Researcher: The target is a PASTA domain-containing protein from Microbaculum marinum: MPIRSTGIVLATLAGVTIPMCNASAALAPEYDRARQFAAVAEDGDVAAALADHGLIDRIEWMEDLTYKVWSQNCFVLVTLAPVPPKDGMVGATDYDPAPGTVECE

The starting antibody Fv, with heavy (HC) and light (LC) chains each numbered sequentially, is: VH: EVQLVESGGGLVQPGGSLRLSCAASGFTSSSYKIHWVRQAPGKGLEWVAYINADRGSDYYADSVKGRFTISADTSKNTAYLQMNSLRAEDTAVYYCARRLLVSEVPSHGFSYWGQGTLVTVSS VL: DIQMTQSPSSLSASVGDRVTITCRASQSIGNFLAWYQQKPGKAPKLLIYSADVLESGVPSRFSGSRSGTDFTLTISSLQPEDFATYYCQQYYIGGFYTFGQGTKVEIK

Structure prediction before any mutation:
């Protein structure tokens, strides 16, 4: 599935023979953005916030660490708290999402 | 309705081990983001550890790093704090806590707290 | 780690007084700050999050504000049930959540 549009998020699955197992997110801004999208898409609190309205069908970057997440005509705003790599580890920043209330148009 | 219930506290000798449990109920998803916060008698609150089961990640305060391990069993809706190499200064009431699921603005404040379980480390 | 310096450590006030408690963060944390109330023998209770947003069910006499890295909890008219210890907490750095030392509020 292509990862190009604001309505579709592809999860990168383990088991694809990707030579990028050693990539550092600090060196690739597009990789860091992908990690943020993944955190939003995989977060159970975000899914629960939209549960009465359906599945996530679009994730839209708004500004730094802030996303609008849609199900049909309803959305939540989600902020990400950055989580630094653990001590003694080299690795990409992780993110801790928090959703707001649902708003419908 | 969300509830958190700690268990597993008790008396243990220095150098000993203890495992605390935080049972969660009222969640509609398998998302688990559980914190442990402790409070020594007559003292303030100290954050101890955090697990985000959605991300497979865990974090520790420097005071417990290398001695404590947080984990979760999503099938039982329960988080655990394994405490090893216990010291007298680990004596405290241990709370599990979690942020509100949804709020008017995005929030990481802890809206849900358990009742606490007492751990006493004494000879 | 981010240090949260809370002051005063204790205070005494009368019913009806305006009470102000402050926290200073050792670095910028934006609005990622919460305030908690804790009564003896009880778990903490969230009062304010995002520096100035009242948690549901919290009386409107409580308010929060921010100026740079300085944060303030205000009780506009102290009530007998407000006898408690108050804590600030930063949650800017995910996976590390630092509390202030606490402020004990005693009713005269």
């Amino acid at each position: 599935m292509p990862i190009r549009s604001t309505g579709i998020v592809l999860a990168t699955l383990a088991g694809v023979t990707i030579p990028m197992c050693n990539a550092s997110a600090a060196l690739a801004p597009e990789y860091d953005r992908a990690r943020q999208f993944a955190a939003v898409a995989e977060d159970g609190d975000v899914a629960a916030a939209l549960a009465d309205h359906g599945l996530i069908d679009r994730i839209e970057w708004m500004e730094d660490l802030t996303y609008k997440v849609w199900s049909q005509n309803c959305f939540v705003l989600v902020t990400l708290a950055p989580v630094p790599p653990k001590d003694g580890m080299v690795g990409a920043t992780d993110y801790d999402p928090a959703p707001g209330t649902v708003e419908c148009e | 309705e969300v509830q958190l219930v700690e268990s597993g506290g008790g008396l243990v000798q220095p150098g000993g081990s203890l495992r605390l449990s935080c049972a969660a109920s009222g969640f509609t998803s398998s998302s688990y983001k559980i914190h442990w916060v402790r409070q020594a008698p007559g003292k303030g609150l100290e954050w101890v550890a955090y697990i985000n089961a959605d991300r497979g990640s865990d974090y520790y305060a420097d005071s417990v790093k290398g001695r404590f391990t947080i984990s979760a069993d999503t099938s039982k809706n329960t988080a655990y704090l394994q405490m090893n190499s216990l010291r007298a200064e680990d004596t405290a009431v241990y709370y599990c806590a979690r942020r509100l699921l949804v709020s008017e603005v995005p929030s990481h404040g802890f809206s849900y707290w358990g009742q606490g379980t007492l751990v006493t480390v004494s000879s | 780690d981010i240090q949260m310096t809370q002051s005063p450590s204790s205070l005494s006030a009368s019913v009806g007084d305006r009470v102000t408690i402050t926290c200073r963060a050792s670095q910028s944390i934006g609005n990622f700050l919460a305030w908690y109330q804790q009564k003896p023998g009880k778990a903490p209770k969230l009062l304010i999050y995002s520096a100035d947003v009242l948690e549901s069910g919290v009386p409107s006499r409580f308010s929060g504000s921010r100026s740079g890295t300085d944060f303030t909890l205000t009780i506009s008219s102290l009530q007998p049930e407000d006898f408690a210890t108050y804590y600030c907490q930063q949650y800017y750095i995910g996976g590390f959540y630092t509390f202030g030392q606490g402020t004990k509020v005693e009713i005269k």

Modeller: All structures and binding effects here are computed, not measured.

Researcher: Is the HC R55A+L101V+V102W variant a stronger or weaker binder than the starting design?

Modeller: Much weaker, by prediction. In the parent, HC Arg55 forms salt bridges with target Glu42 and Asp94, which alanine cannot do. HC Leu101 grazes the target, and HC Val102 rests against target Ala49 and Thr101, where tryptophan may be too bulky. The variant has no reliable pose, so these explanations are inferences.

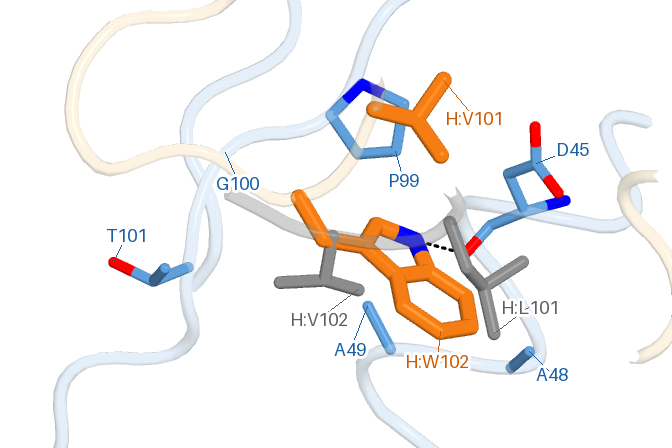
HC V102W+L101V, with old side chains gray and new ones orange, near target Ala49, Pro99 and Thr101 in blue. These views use one predicted model apiece and draw its polar contacts as dashes; the text counts only contacts that most of the models share.

Researcher: Does HC S31K+V105Y+H108M gain affinity?

Modeller: No, predicted affinity falls sharply. HC Ser31 normally touches target Gly44, HC His108 lies against target Ala81 and Ala98, and HC Val105 has no consistent partner. The new contacts are uncertain, and no single mutation can be blamed.

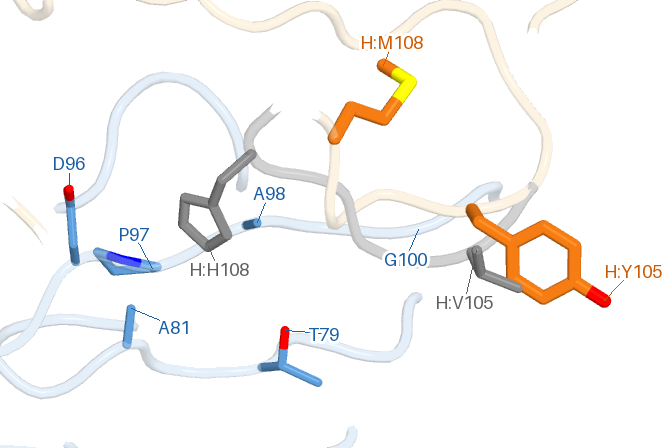
HC H108M+V105Y, overlaid on the parent's pose, near target Thr79, Ala81 and Ala98.

Researcher: Should I expect HC L101D+H108T to leave binding intact, or change it?

Modeller: Expect a large change for the worse. The pose is unresolved, but aspartate at HC 101 could repel nearby target Asp45, and threonine may be too short to reach the target alanines that HC His108 covers.

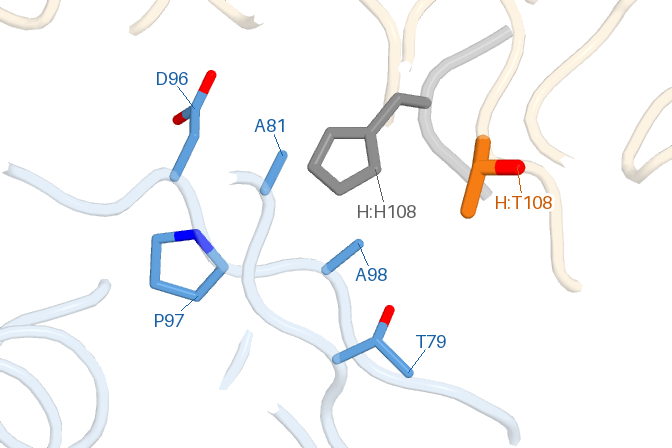
HC H108T, overlaid on the parent's pose, near target Ala81 and Ala98.

Researcher: Is HC D54P+D58N stronger or weaker than the parent?

Modeller: Predicted to be weaker, with no dependable pose. HC Asp54 sits close to the like-charged target Asp43, but also hydrogen-bonds to the backbone of target Gly44. Proline would give up that bond, while asparagine would forfeit HC Asp58's salt bridge with target Lys86.

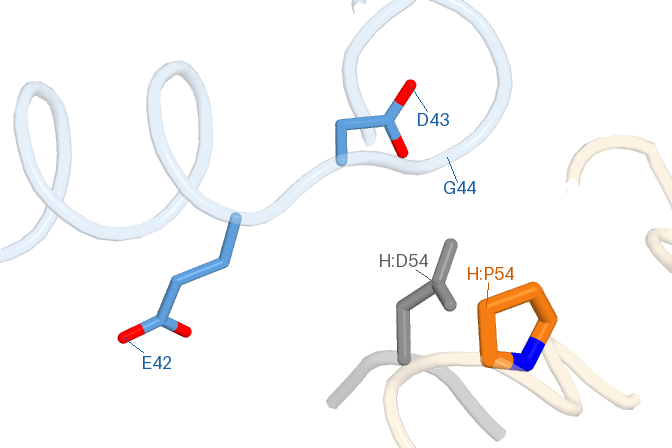
HC D54P beside target Glu42, Asp43 and Gly44.

Researcher: Does HC K33S+R55H + LC G94R improve affinity?

Modeller: No, computed affinity drops steeply. HC Lys33 pairs with target Asp43 and Asp45, so replacing it along with HC Arg55 probably strips two positive charges from an acidic surface. LC Gly94 bonds backbone to backbone with target Pro82; where an arginine there would settle is unclear.

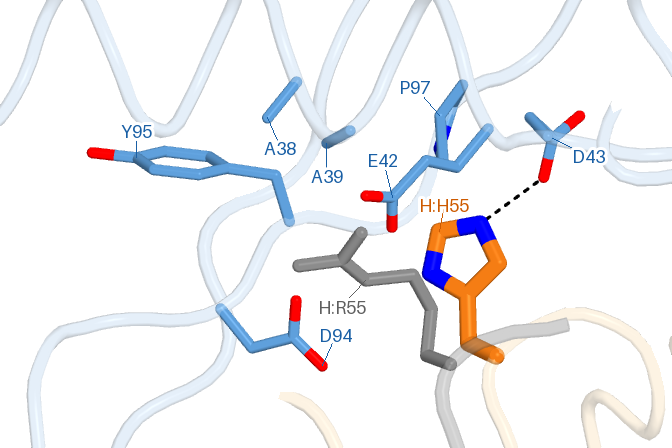
HC R55H near target Ala39, Glu42 and Asp94.

Researcher: Would HC R55G+H108F preserve binding or alter it?

Modeller: It is predicted to weaken it greatly. Glycine cannot replace HC Arg55's salt bridges, and phenylalanine keeps a ring at HC 108 but lacks histidine's polar nitrogens. Their effects cannot be separated, and the variant's placement is uncertain.

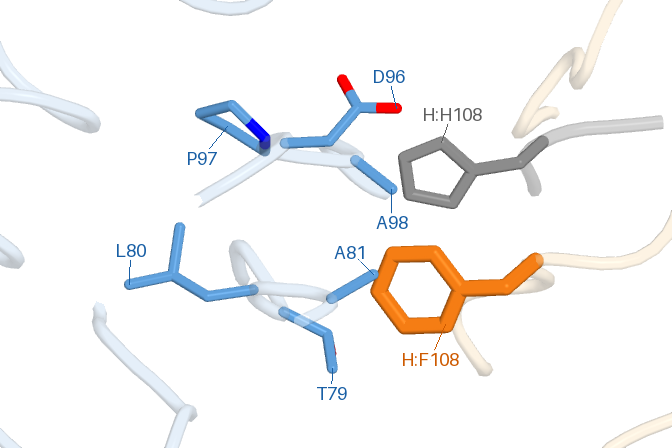
HC H108F near target Thr79, Ala81 and Ala98.

Researcher: Does HC Y59K+P106A + LC Y91D bind more strongly or more weakly?

Modeller: Far more weakly in the model, without a trustworthy pose. HC Pro106 nestles among target Leu77, Thr79 and Ala98 through Gly100, and HC Tyr59 leans on target Val83. Losing that packing is a plausible cost. LC Tyr91 only brushes target Ala81, which offers no charge to pair with aspartate.

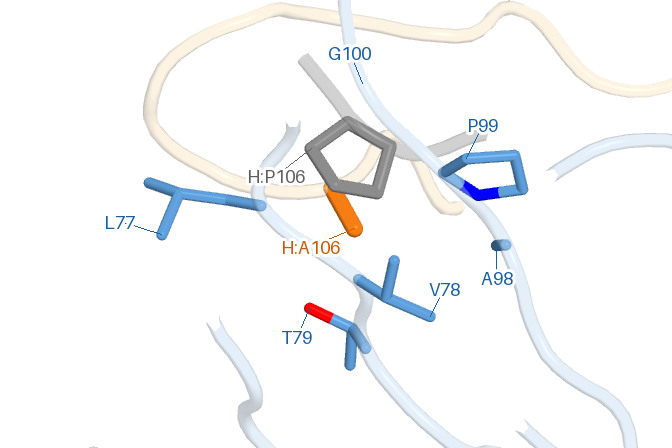
HC P106A against target Leu77, Thr79 and Pro99.

Researcher: Is HC S31M+L101Y+V105L a gain-of-affinity combination?

Modeller: No, it reduces predicted affinity. Each side chain grows, which might crowd HC 31 against target Gly44 or HC 101 against target Asp45 and Pro99. The new geometry is too uncertain to confirm that.

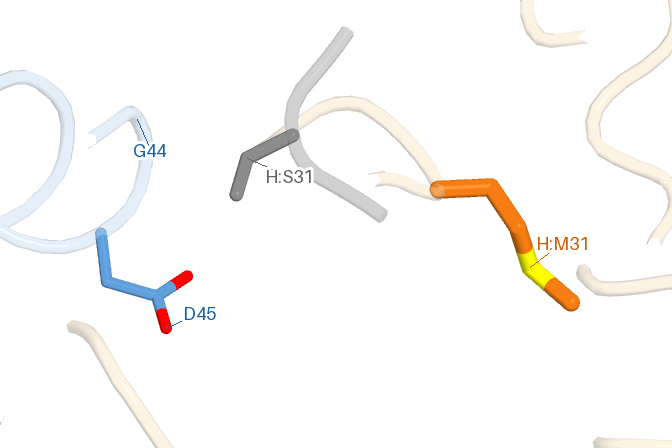
HC S31M, overlaid on the parent's pose, beside target Gly44 and Asp45.

Researcher: Should HC K33I+L101H leave binding intact?

Modeller: No, expect it to become much worse. Isoleucine cannot make HC Lys33's salt bridges with target Asp43 and Asp45. That seems costlier than replacing the lightly engaged HC Leu101, though neither new side chain can be placed confidently.

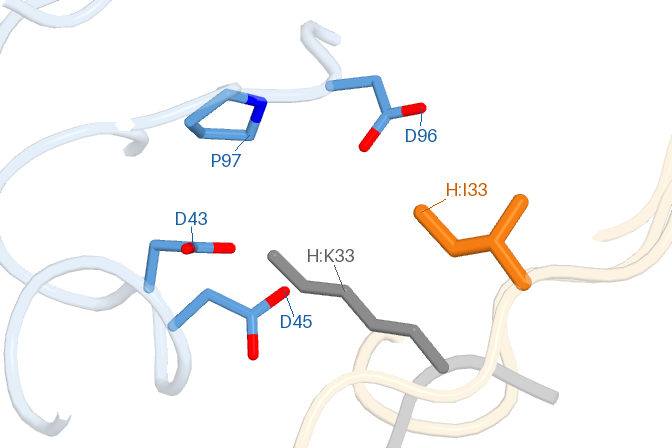
HC K33I near target Asp43, Asp45 and Asp96.

Researcher: Is HC A53P+L101P a stronger or weaker binder than the parent?

Modeller: Stronger, by prediction, and it becomes the parent. Where leucine merely grazed the surface, HC Pro101 packs against target Pro99, Gly100 and Thr101. HC Ser103 and Glu104 gain backbone hydrogen bonds to target Thr101, although HC Val102 loses its packing there and HC Arg99 loses contact with target Asp45 and Ala98. Proline may hold the loop in a shape that suits this stretch. HC 53 has no steady contact before or after, but could contribute indirectly.

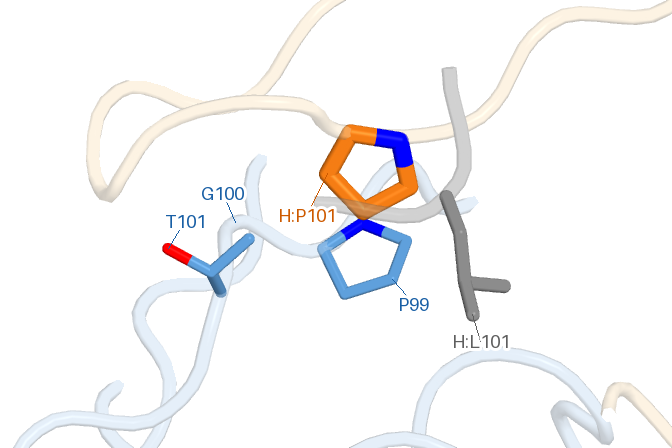
HC L101P, with the old binder overlaid on the new pose, against target Pro99, Gly100 and Thr101.

Researcher: Does HC K33R+R55G+P101L raise affinity?

Modeller: No, modelled affinity is far lower, and no clear pose emerges. Arginine keeps the charge at HC 33, but glycine removes HC Arg55's salt bridges and leucine presumably undoes the proline's packing. Whether arginine alone would be tolerated remains open.

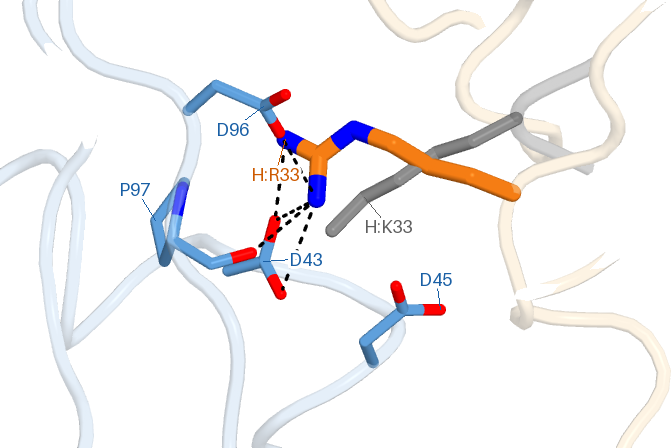
HC K33R near target Asp43, Asp45 and Pro97.

Researcher: Should I expect LC V53I+Y91N+G94S to leave binding intact, or change it?

Modeller: Expect a change for the better; this is the new parent. In the previous parent, LC Gly94 only skims target Ala81 through Val83. Serine makes a backbone hydrogen bond with target Pro82 and also hydrogen-bonds to target Asp96, a natural partner for a hydroxyl. LC Tyr92 gains packing on target Pro82, and HC His108 engages target Thr79 and Ala81. LC Asn91 just reaches target Ala81 and LC Ile53 has no stable contact, so serine is the likeliest contributor, though it is not tested alone.

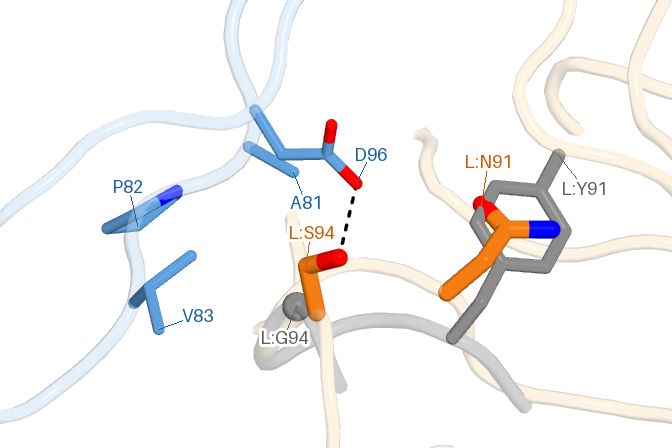
LC G94S+Y91N near target Ala81, Pro82 and Asp96.

Researcher: Is HC K33M + LC I93Q stronger or weaker?

Modeller: Much weaker, as computed. HC Met33 touches target Asp96 but loses lysine's salt bridges with target Asp43 and Asp45 and its hydrogen bond to the target Pro97 backbone. Some neighboring packing goes too. LC Gln93 still rests on target Pro84, as isoleucine does, which points to the missing charge as the main cause.

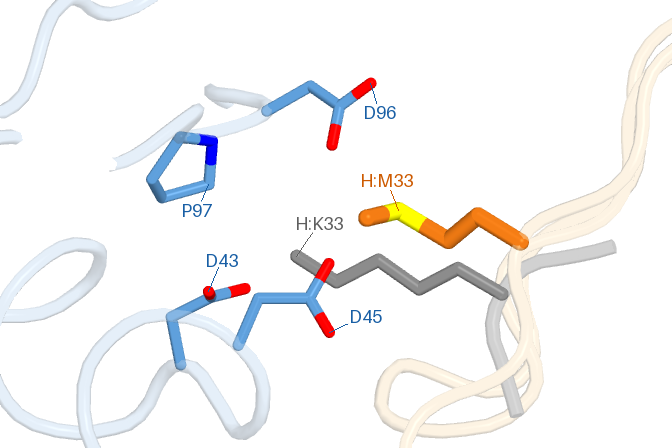
HC K33M among target Asp43, Asp45, Asp96 and Pro97.

Researcher: Does HC D54S + LC F32Y+F96H gain affinity?

Modeller: Yes, predicted affinity improves, and these mutations carry forward. LC Tyr32 keeps phenylalanine's contact with target Ala81, adds packing on target Leu80 and hydrogen-bonds to that residue's backbone. HC Ser54 gives up the bond to target Gly44 but removes a negative charge beside target Asp43, probably easing repulsion. LC His96 loses the packing on target Pro84, and the bond from HC Asn52 to target Asp96 disappears, so not every mutation necessarily helps.

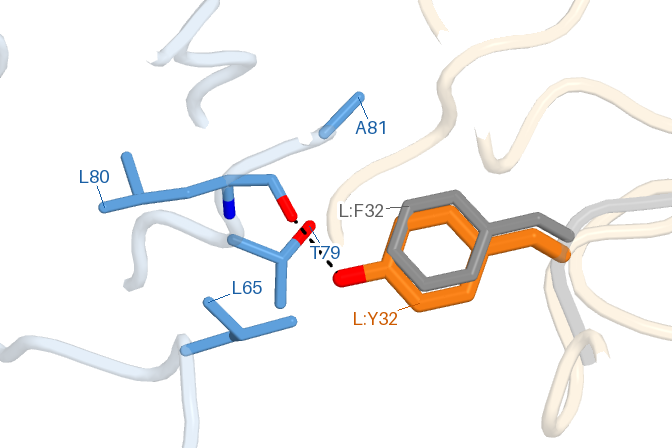
LC F32Y beside target Leu80 and Ala81.

Researcher: Would HC T28R+P101I + LC Y92K preserve binding or change it?

Modeller: It changes predicted binding greatly for the worse. Isoleucine lacks the ring that HC Pro101 sets against target Pro99 through Thr101, and lysine may not replace LC Tyr92's packing on target Pro82. HC Thr28 only grazes target Ala48. Without a reliable pose, the cause stays unsettled.

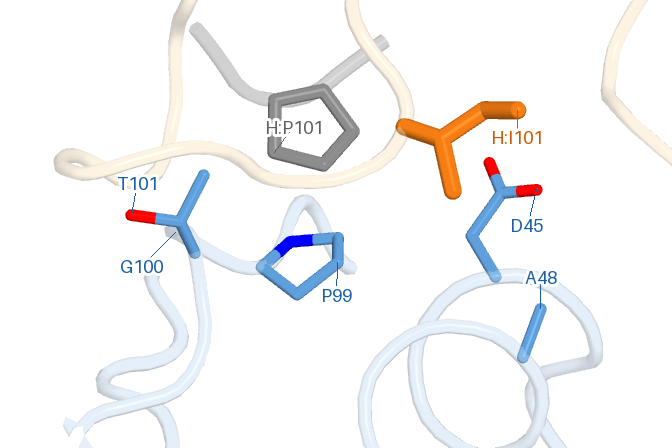
HC P101I, overlaid on the parent's pose, near target Pro99, Gly100 and Thr101.

Researcher: Which design is best overall?

Modeller: The one carrying HC A53P+D54S+L101P and LC F32Y+V53I+Y91N+G94S+F96H. It has a confidently modelled interface and is predicted to bind far better than the start: VH: EVQLVESGGGLVQPGGSLRLSCAASGFTSSSYKIHWVRQAPGKGLEWVAYINPSRGSDYYADSVKGRFTISADTSKNTAYLQMNSLRAEDTAVYYCARRLPVSEVPSHGFSYWGQGTLVTVSS VL: DIQMTQSPSSLSASVGDRVTITCRASQSIGNYLAWYQQKPGKAPKLLIYSADILESGVPSRFSGSRSGTDFTLTISSLQPEDFATYYCQQNYISGHYTFGQGTKVEIK

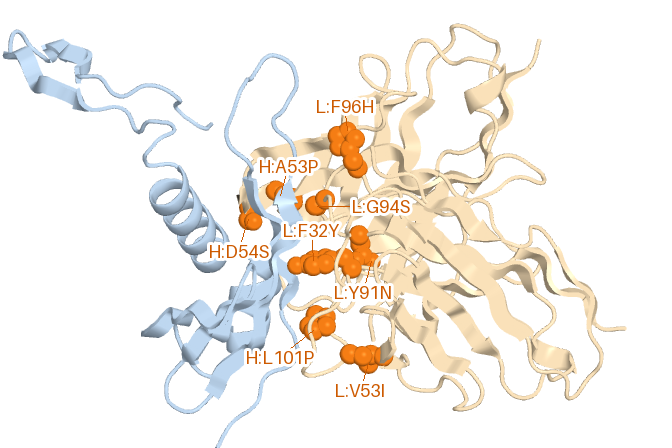
The final complex, with the target pale blue, the binder pale orange and mutated side chains as orange spheres.

Researcher: What does this target want from a binder?

Modeller: The predictions favor positive side chains facing its acidic surface: HC Lys33 at target Asp43, Asp45 and Asp96, and HC Arg55 at target Glu42 and Asp94, supported by HC Arg98 and Arg99. Neutral serine appears to suit HC 54, while HC Asp58 complements target Lys86.

They also favor compact rings, HC Pro101 and Pro106, around target Pro99, and side chains that both pack and hydrogen-bond: HC His108 and LC Tyr32 along target Thr79 through Ala81, and LC Ser94 at target Asp96.

Avoid removing the charges at HC 33 and 55 or replacing HC Pro101, Pro106 or His108. Every variant combines mutations, so these single-position preferences remain inferences.